# Side-chain changes in a minibinder against nuclear transport factor 2

The target was nuclear transport factor 2 from Dictyostelium: MQSVDPQVVGVGKQFVEHYYGIFDSNRAGLTQIYQQQTTLTWEGKFLSGADAIVKHIVELPFQQTNRKINSIDCQQTYQPGIMITVTGTLIIDGEAKNQLKFVQVFNLASNNGSFLLINDFFRLVLD

The starting design was a helical minibinder of 65 residues: MSEEEIKKLRKEFAEMYDYLQENKSKMSEDELRFAVKAFMGSKAVKNLDYYYKKLKELYEKVKSQ

Computed backbone of the complex, before any changes:
């Protein structure tokens, strides 16, 4: 039975927990994660660089997000790095009856023993 | 806009949005995505009137089908 290296899974899951912990508590704190070289595609809108990305996220029209993570899949890449796919649901401003399904993909690049967020994709999943 | 007007618009918005979510089969993917965008955008009071009017246009179209 083949499996992903547990260290890769551990790093990826820890990144996801850290990222959403900041997003859901204080989105402006995402300046700690997004880099000058990072790109984000948010619902089809392409953004490049930490300043543009964080500005977009901070300016989203809701105050609070709460989410349930349904799955986290991680694979090592040849860059090297870690590709992470997250599926889940989120609630904006406490409206629990209107759960929004999402998928998000993070690409982390390995650089001298650390990991940097390089690519980020966010999509609502509509049924 | 007064607090009473905001509450009224939010109530009407919620009713229209609920109807649209119960009638997804009558909408294109673009219309469904717009409805969710309008739901999200309406959370900022400054954008409420704009998204109310846009959602109402979609609601009337779907209801007439």
């Amino acid at each position: 039975m083949q499996s992903v290296d547990p260290q890769v899974v551990g790093v990826g899951k820890q990144f996801v927990e850290h990222y959403y912990g900041i997003f859901d508590s204080n989105r402006a704190g995402l300046t700690q994660i997004y880099q000058q070289q990072t790109t984000l595609t948010w619902e089809g809108k392409f953004l490049s660089g930490a300043d543009a990305i964080v500005k977009h996220i901070v300016e989203l029209p809701f105050q609070q997000t709460n989410r349930k993570i349904n799955s986290i899949d991680c694979q090592q890449t040849y860059q090297p790095g870690i590709m992470i796919t997250v599926t889940g649901t989120l609630i904006i401003d406490g409206e629990a009856k209107n759960q929004l399904k999402f998928v998000q993909v993070f690409n982390l690049a390995s650089n001298n023993g650390s990991f940097l967020l390089i690519n980020d994709f966010f999509r609502l999943v509509l049924d | 806009m007064s607090e009473e007007e905001i509450k009224k618009l939010r109530k009407e918005f919620a009713e229209m949005y609920d109807y649209l979510q119960e009638n997804k089969s009558k909408m294109s993917e673009d219309e469904l995505r717009f409805a969710v965008k309008a739901f999200m955008g309406s959370k900022a009071v400054k954008n409420l009137d704009y998204y109310y009017k846009k959602l109402k246009e979609l609601y009337e179209k779907v209801k007439s089908q």

The site combined hydrophobic target residues (Pro61, Phe62, Ile92, Leu100 and Leu126) with polar and charged ones (Glu43, Glu95, Asn98 and Arg123), drawn from strands and loops. The binder met it mainly through its second helix, with additional contacts from Tyr17 in the first helix and Ala44 in a loop.

All structures and effects described here came from computation, not from experiment. Every mutation was in the binder, and each variant was compared with the parent sequence, meaning the best design up to that point.

## 1. Y17M, E29D and M40E

Binder Tyr17 rested against target Asn98, Glu29 grazed target Leu126, and Met40 packed against target Phe62, Ile92 and Leu100. Predicted binding was far weaker, and the variant had no reliable modelled position on the target. Placing a carboxylate among hydrophobic side chains was probably costly, although M40E was not tested alone.

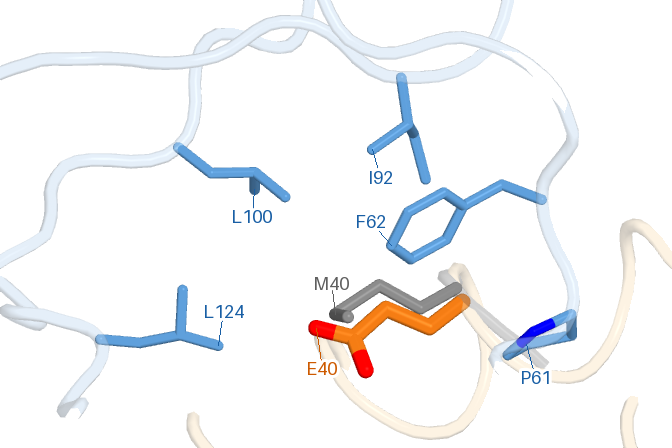
M40E overlaid on the parent's pose near target Phe62, Ile92 and Leu100, with the old side chain gray, the new one orange and target residues blue. Each close-up shows one of several predicted models, with close polar atoms joined by dashes; the text goes by what most predictions agree on, which may be fewer bonds.

## 2. R33M, V36A and F39M

Binder Arg33 formed a salt bridge with target Glu43 and, like Val36, touched target Leu126. Phe39 lay against target Ile92, Glu95 and Asn98. The calculation strongly disfavored this variant and gave no trustworthy complex. Losing a charge pair, two methyl groups and an aromatic ring together may have left too little to hold the helix in place.

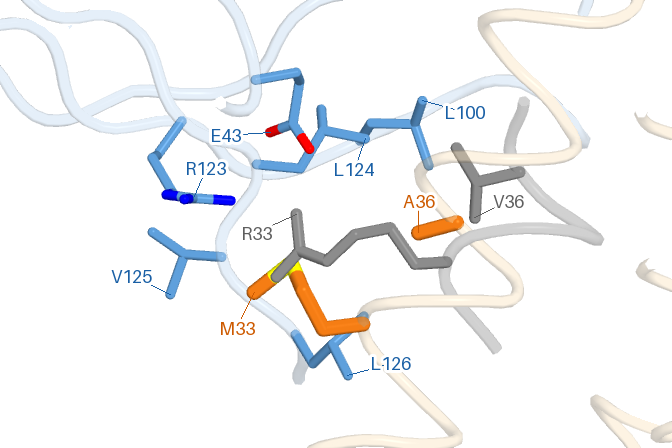
R33M and V36A beside target Glu43, Arg123 and Leu126.

## 3. E29H, V36I and M40G

Binder Glu29 and Val36 both bordered target Leu126, the former only marginally, while Met40 covered the target's Phe62, Ile92 and Leu100 cluster. Predicted affinity fell sharply, leaving the binding mode uncertain. Glycine offers no side chain for packing and tends to destabilize helices, making M40G a plausible cause.

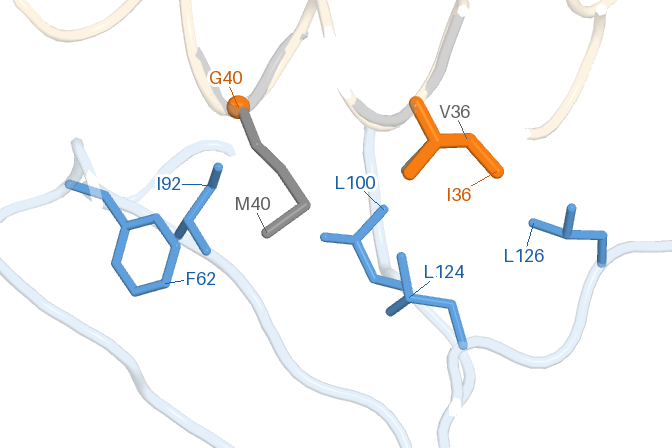
V36I and M40G overlaid on the parent's pose, with target Phe62, Ile92, Leu100 and Leu126.

## 4. K24L, F39I and A44E

Binder Lys24 brushed target Asp127, and Phe39 contacted target Ile92, Glu95 and Asn98. Ala44 sat against target Pro61, with a hydrogen bond between their backbones. The variant was predicted to bind much worse and could not be placed reliably. Isoleucine may have lacked the ring's reach, and glutamate may have fitted poorly against the proline.

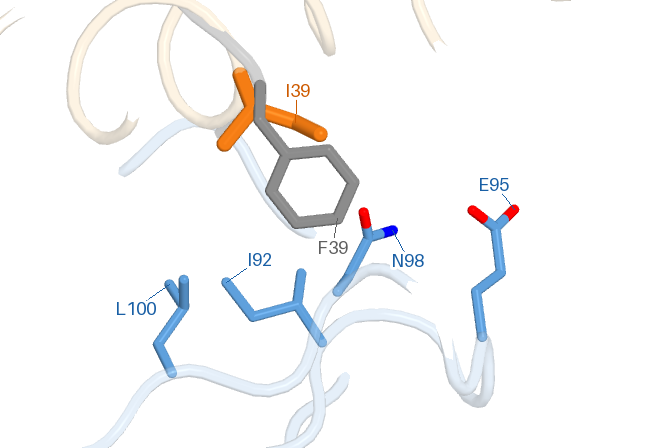
F39I near target Ile92, Glu95, Asn98 and Leu100.

## 5. E29D, R33W and F39L

Binder Glu29 made little contact, whereas Arg33 paired with target Glu43 and Phe39 leaned on target Ile92, Glu95 and Asn98. These mutations were expected to reduce affinity greatly, and no dependable binding mode emerged. Tryptophan cannot form a salt bridge, and leucine offers less surface than phenylalanine, so either could have contributed.

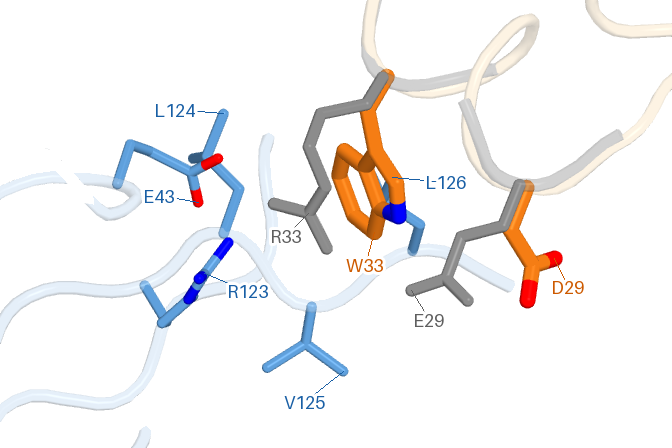
R33W and E29D overlaid on the parent's pose near target Glu43, Arg123 and Leu126.

## 6. F39Y, M40F and K43Q

Binder Phe39, Met40 and Lys43 surrounded target Ile92, and Lys43 also formed a salt bridge with target Glu95. Predicted binding was much weaker, with no convincing interface. Glutamine removed the positive charge, and a rigid ring at position 40 may have crowded the space that flexible methionine had filled. The effect of the tyrosine could not be separated from these changes.

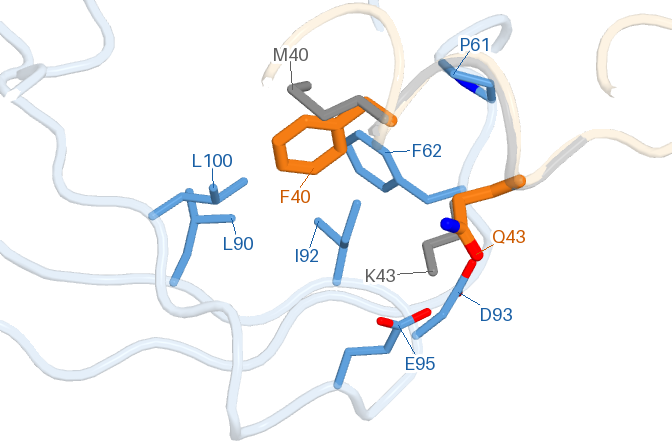
M40F and K43Q overlaid on the parent's pose, with target Phe62, Ile92, Glu95 and Leu100.

## 7. R33W, F39W and A44L

The original binder residues spanned the site: Arg33 at target Glu43, Phe39 at target Ile92 and Ala44 at target Pro61. Predicted affinity dropped steeply, and the complex was poorly defined. All three replacements were bulkier, so crowding may have compounded the loss of arginine's charge.

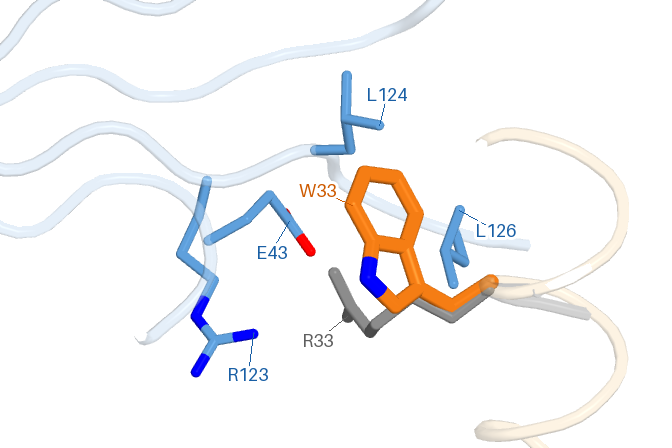
R33W overlaid on the parent's pose beside target Glu43, Arg123 and Leu126.

## 8. L32Q, R33I and G41P

Binder Leu32 and Gly41 lightly touched target Leu126 and Pro61, respectively, while Arg33 paired with target Glu43. The variant was heavily disfavored by the calculation, which settled on no clear pose. Isoleucine could not keep the salt bridge, and proline, which lacks a backbone amide hydrogen, may have distorted the end of the second helix.

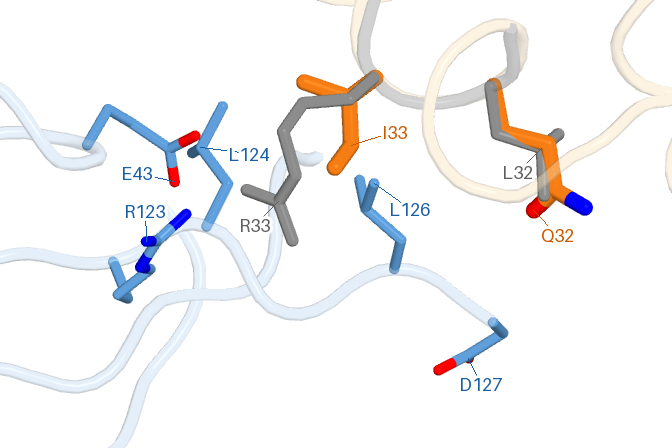
R33I and L32Q overlaid on the parent's pose near target Glu43, Leu126 and Asp127.

## 9. K24Q, V36I and K43M

Binder Lys24 skimmed target Asp127, and Val36 packed against target Leu126. Lys43 lay along target Phe62 and Ile92 and paired with target Glu95. The variant was predicted to bind far worse, in no well-defined orientation. Methionine resembles lysine's hydrocarbon stem but lacks its charge, suggesting that the salt bridge mattered, though the extra carbon at position 36 could also have interfered.

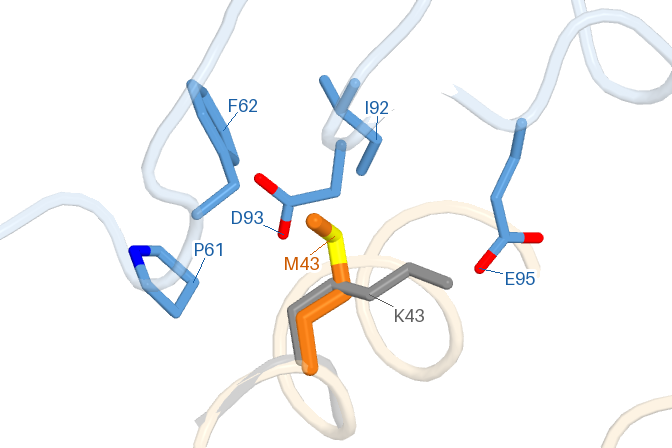
K43M overlaid on the parent's pose among target Phe62, Ile92 and Glu95.

## 10. K24Y, V36N and F39W

Binder Lys24 lay at the fringe by target Asp127, Val36 met target Leu126, and Phe39 met target Ile92, Glu95 and Asn98. Predicted affinity fell a long way, and no credible interface was modelled. Asparagine is a poor partner for leucine, and tryptophan may have been too wide for position 39.

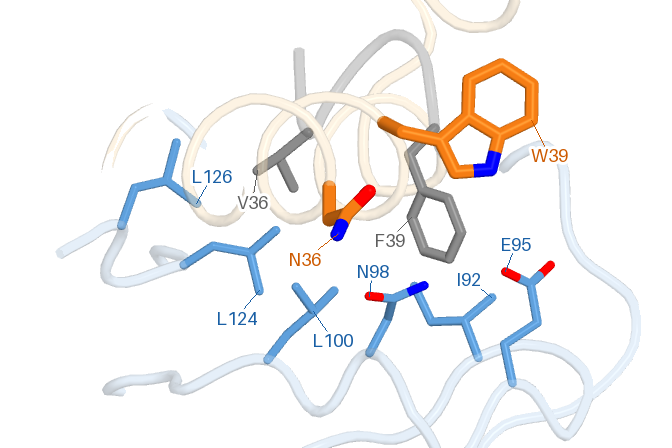
F39W and V36N with target Ile92, Glu95, Asn98 and Leu126.

## 11. A14S, L32K and F39Y

Binder Ala14 had no consistent contact, Leu32 grazed target Leu126, and Phe39 rested on target Ile92, Glu95 and Asn98. Predicted binding was stronger, and this variant became the parent sequence.

Binder Tyr39 kept the ring's contacts, reached target Leu100 and hydrogen-bonded to target Glu95. Ser14 formed a hydrogen bond with target Lys97, while Lys32 lightly touched target Leu126 and Asp127. The two new hydroxyls probably helped by adding polar interactions without sacrificing packing. F39Y had also appeared in variant 6, so it evidently could not offset the mutations that accompanied it there.

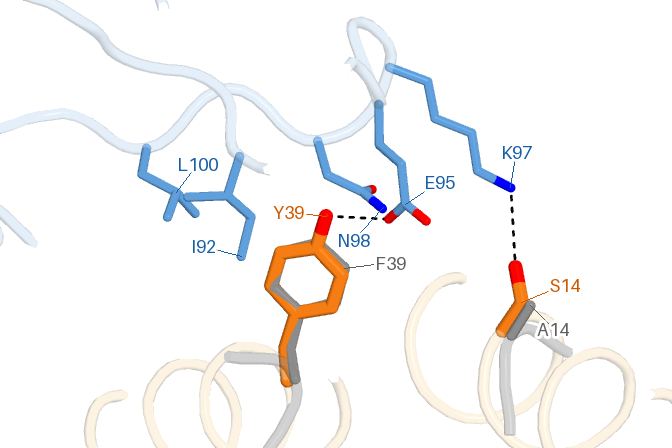
F39Y and A14S near target Ile92, Glu95, Lys97, Asn98 and Leu100.

## 12. K37E, M40I and G41E

In the new parent, binder Lys37 formed a salt bridge with target Glu43, Met40 touched target Phe62, Ile92, Leu100 and Leu124, and Gly41 brushed target Pro61. Predicted affinity rose, and all three mutations were carried forward.

Binder Ile40 gained target Pro61 and gave up Leu124, keeping the rest of the cluster. Glu37 made no consistent contact, and Glu41 remained marginal. Some packing was also lost between binder Arg33, Val36 and Tyr39 and target Glu43, Leu124 and Leu100, respectively, although the Arg33 salt bridge survived. Isoleucine may have fitted more snugly, and replacing glycine may have steadied the helix, but the contacts alone did not explain the gain.

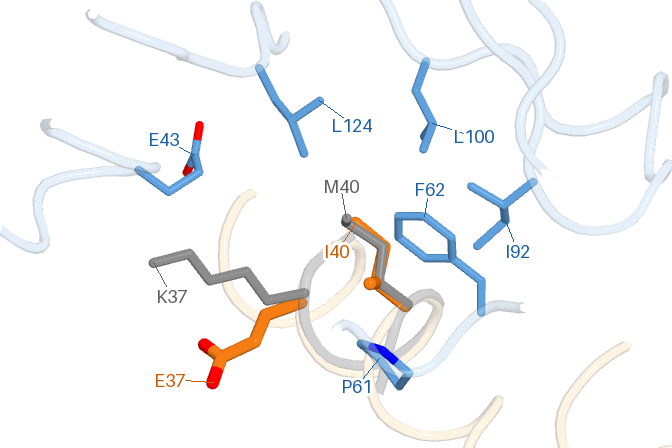
M40I and K37E with target Glu43, Pro61, Phe62, Ile92, Leu100 and Leu124.

## 13. R33Q, V36A and E41A

Binder Arg33 paired with target Glu43 and shared target Leu126 with Val36, while Glu41 hardly touched target Pro61. The changes were expected to reduce affinity severely, and the binder's placement became unreliable. As in variant 2, neutralizing position 33 while shrinking position 36 probably loosened this end of the interface.

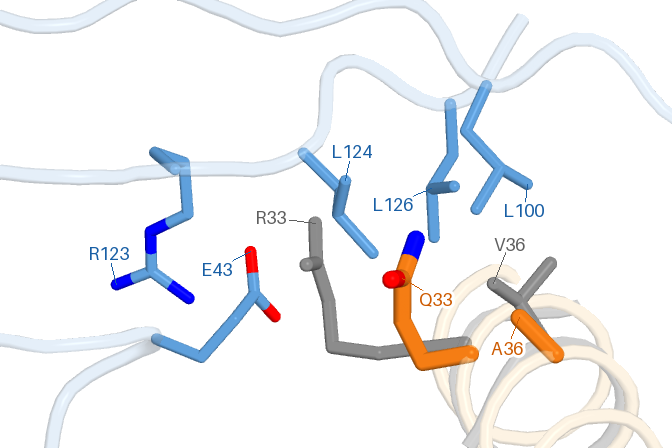
R33Q and V36A overlaid on the parent's pose near target Glu43, Arg123 and Leu126.

## 14. D18N, K43I and N47T

Binder Asp18 and Lys43 formed salt bridges with target Lys97 and Glu95, respectively, and Asn47 just reached target Pro61. The variant was predicted to bind much worse, with no dependable pose. Removing two charge pairs at once was a likely reason, even though asparagine nearly preserves aspartate's shape.

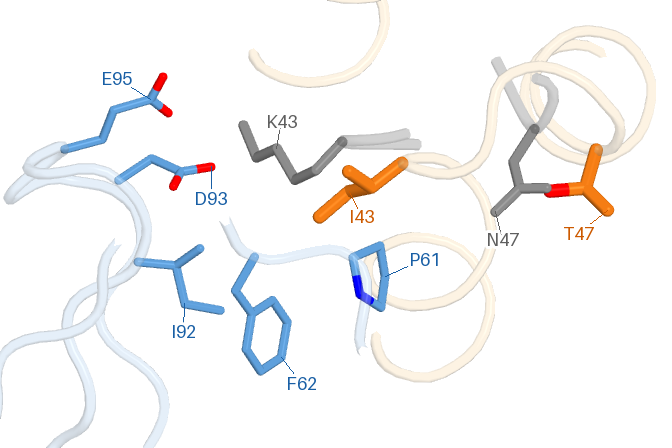
K43I and N47T beside target Pro61, Phe62, Ile92 and Glu95.

## 15. K32T, I40L and K43R

Binder Lys32 skirted target Leu126 and Asp127, and Ile40 packed against target Pro61, Phe62, Ile92 and Leu100. Lys43 touched target Pro61 and Ile92 and paired with target Glu95. Predicted binding was weaker, so the parent sequence was kept.

Binder Arg43 formed salt bridges with both target Asp93 and Glu95, trading Pro61 for Phe62 in its packing, and Ala44 regained its backbone hydrogen bond with target Pro61. However, Leu40 reached only target Phe62 and Ile92, and Thr32 only grazed target Leu126. The poorer hydrophobic fit may have outweighed the added polar interactions.

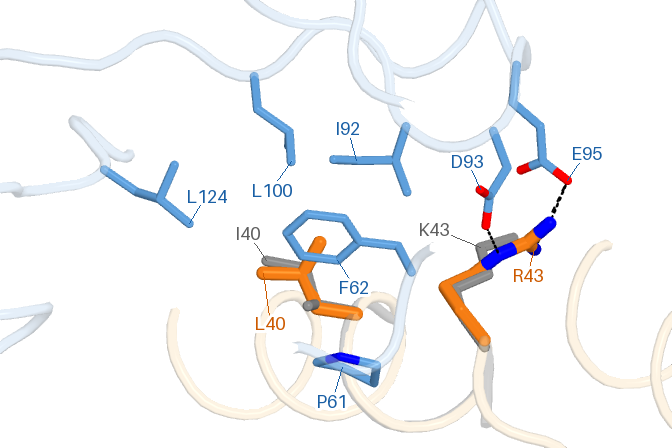
K43R and I40L among target Pro61, Phe62, Ile92, Asp93, Glu95 and Leu100.

## 16. D18S, V36F and A44V

Binder Asp18 paired with target Lys97, while Val36 and Ala44 sat against target Leu126 and Pro61, respectively. The calculation strongly disfavored the variant and produced no reliable complex. A salt bridge was removed, and enlarging two small side chains may have held the helix away from the surface.

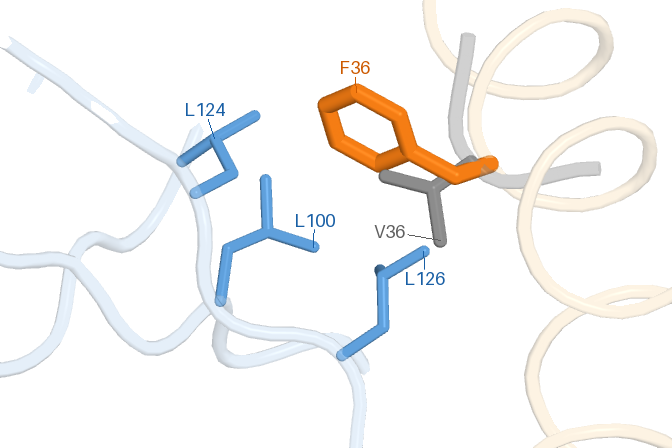
V36F near target Leu100, Leu124 and Leu126.

## 17. K32R, K43S and Y51W

Binder Lys32 lay loosely by target Leu126 and Asp127, Lys43 contacted target Pro61, Ile92 and Glu95, and Tyr51 had no consistent partner. Predicted affinity fell sharply.

Binder Ser43 touched only target Phe62, Arg32 grazed target Leu126, and Trp51 made no steady contact. Tyr39 regained target Leu100, but this was apparently too little to make up for losing lysine's long stem and salt bridge.

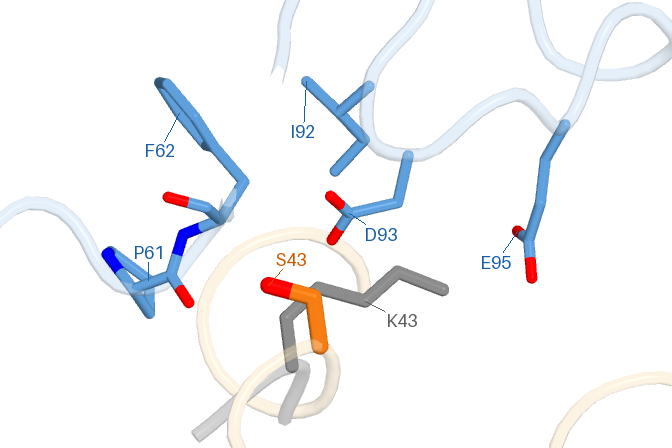
K43S with target Pro61, Phe62, Ile92 and Glu95.

## The resulting design and what the target favors

Variant 12 was the best design overall: MSEEEIKKLRKEFSEMYDYLQENKSKMSEDEKRFAVEAYIESKAVKNLDYYYKKLKELYEKVKSQ

It carried A14S, L32K, K37E, F39Y, M40I and G41E. It was predicted to bind far better than the starting design, with a confidently modelled interface.

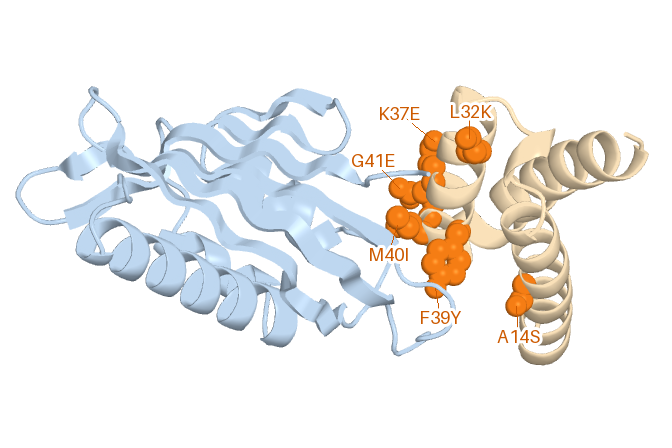
The final complex, with the target pale blue, the binder pale orange and side chains that differ from the start as orange spheres.

Because mutations always came in threes, preferences at individual positions remain inferences. At the core, the predictions favored isoleucine at binder position 40, against target Pro61, Phe62, Ile92 and Leu100. Beside it, they favored tyrosine at 39, packing on target Ile92 and Asn98 and hydrogen-bonding to Glu95. Binder Tyr17 also rested on target Asn98.

Around this core, the favored design held three salt bridges: binder Asp18 with target Lys97, binder Arg33 with target Glu43, and binder Lys43 with target Glu95. It kept compact side chains at binder Val36 and Ala44, against target Leu126 and Pro61. Binder positions 32, 37 and 41 made little contact and accepted charged residues.

The predictions argued against neutralizing those three salt bridges, replacing Val36, enlarging Ala44, putting tryptophan or a nonaromatic residue at 39, and using glutamate, glycine, phenylalanine or, less clearly, leucine at 40. Overall, they favored a closely fitted hydrophobic core bordered by complementary charges over extra bulk.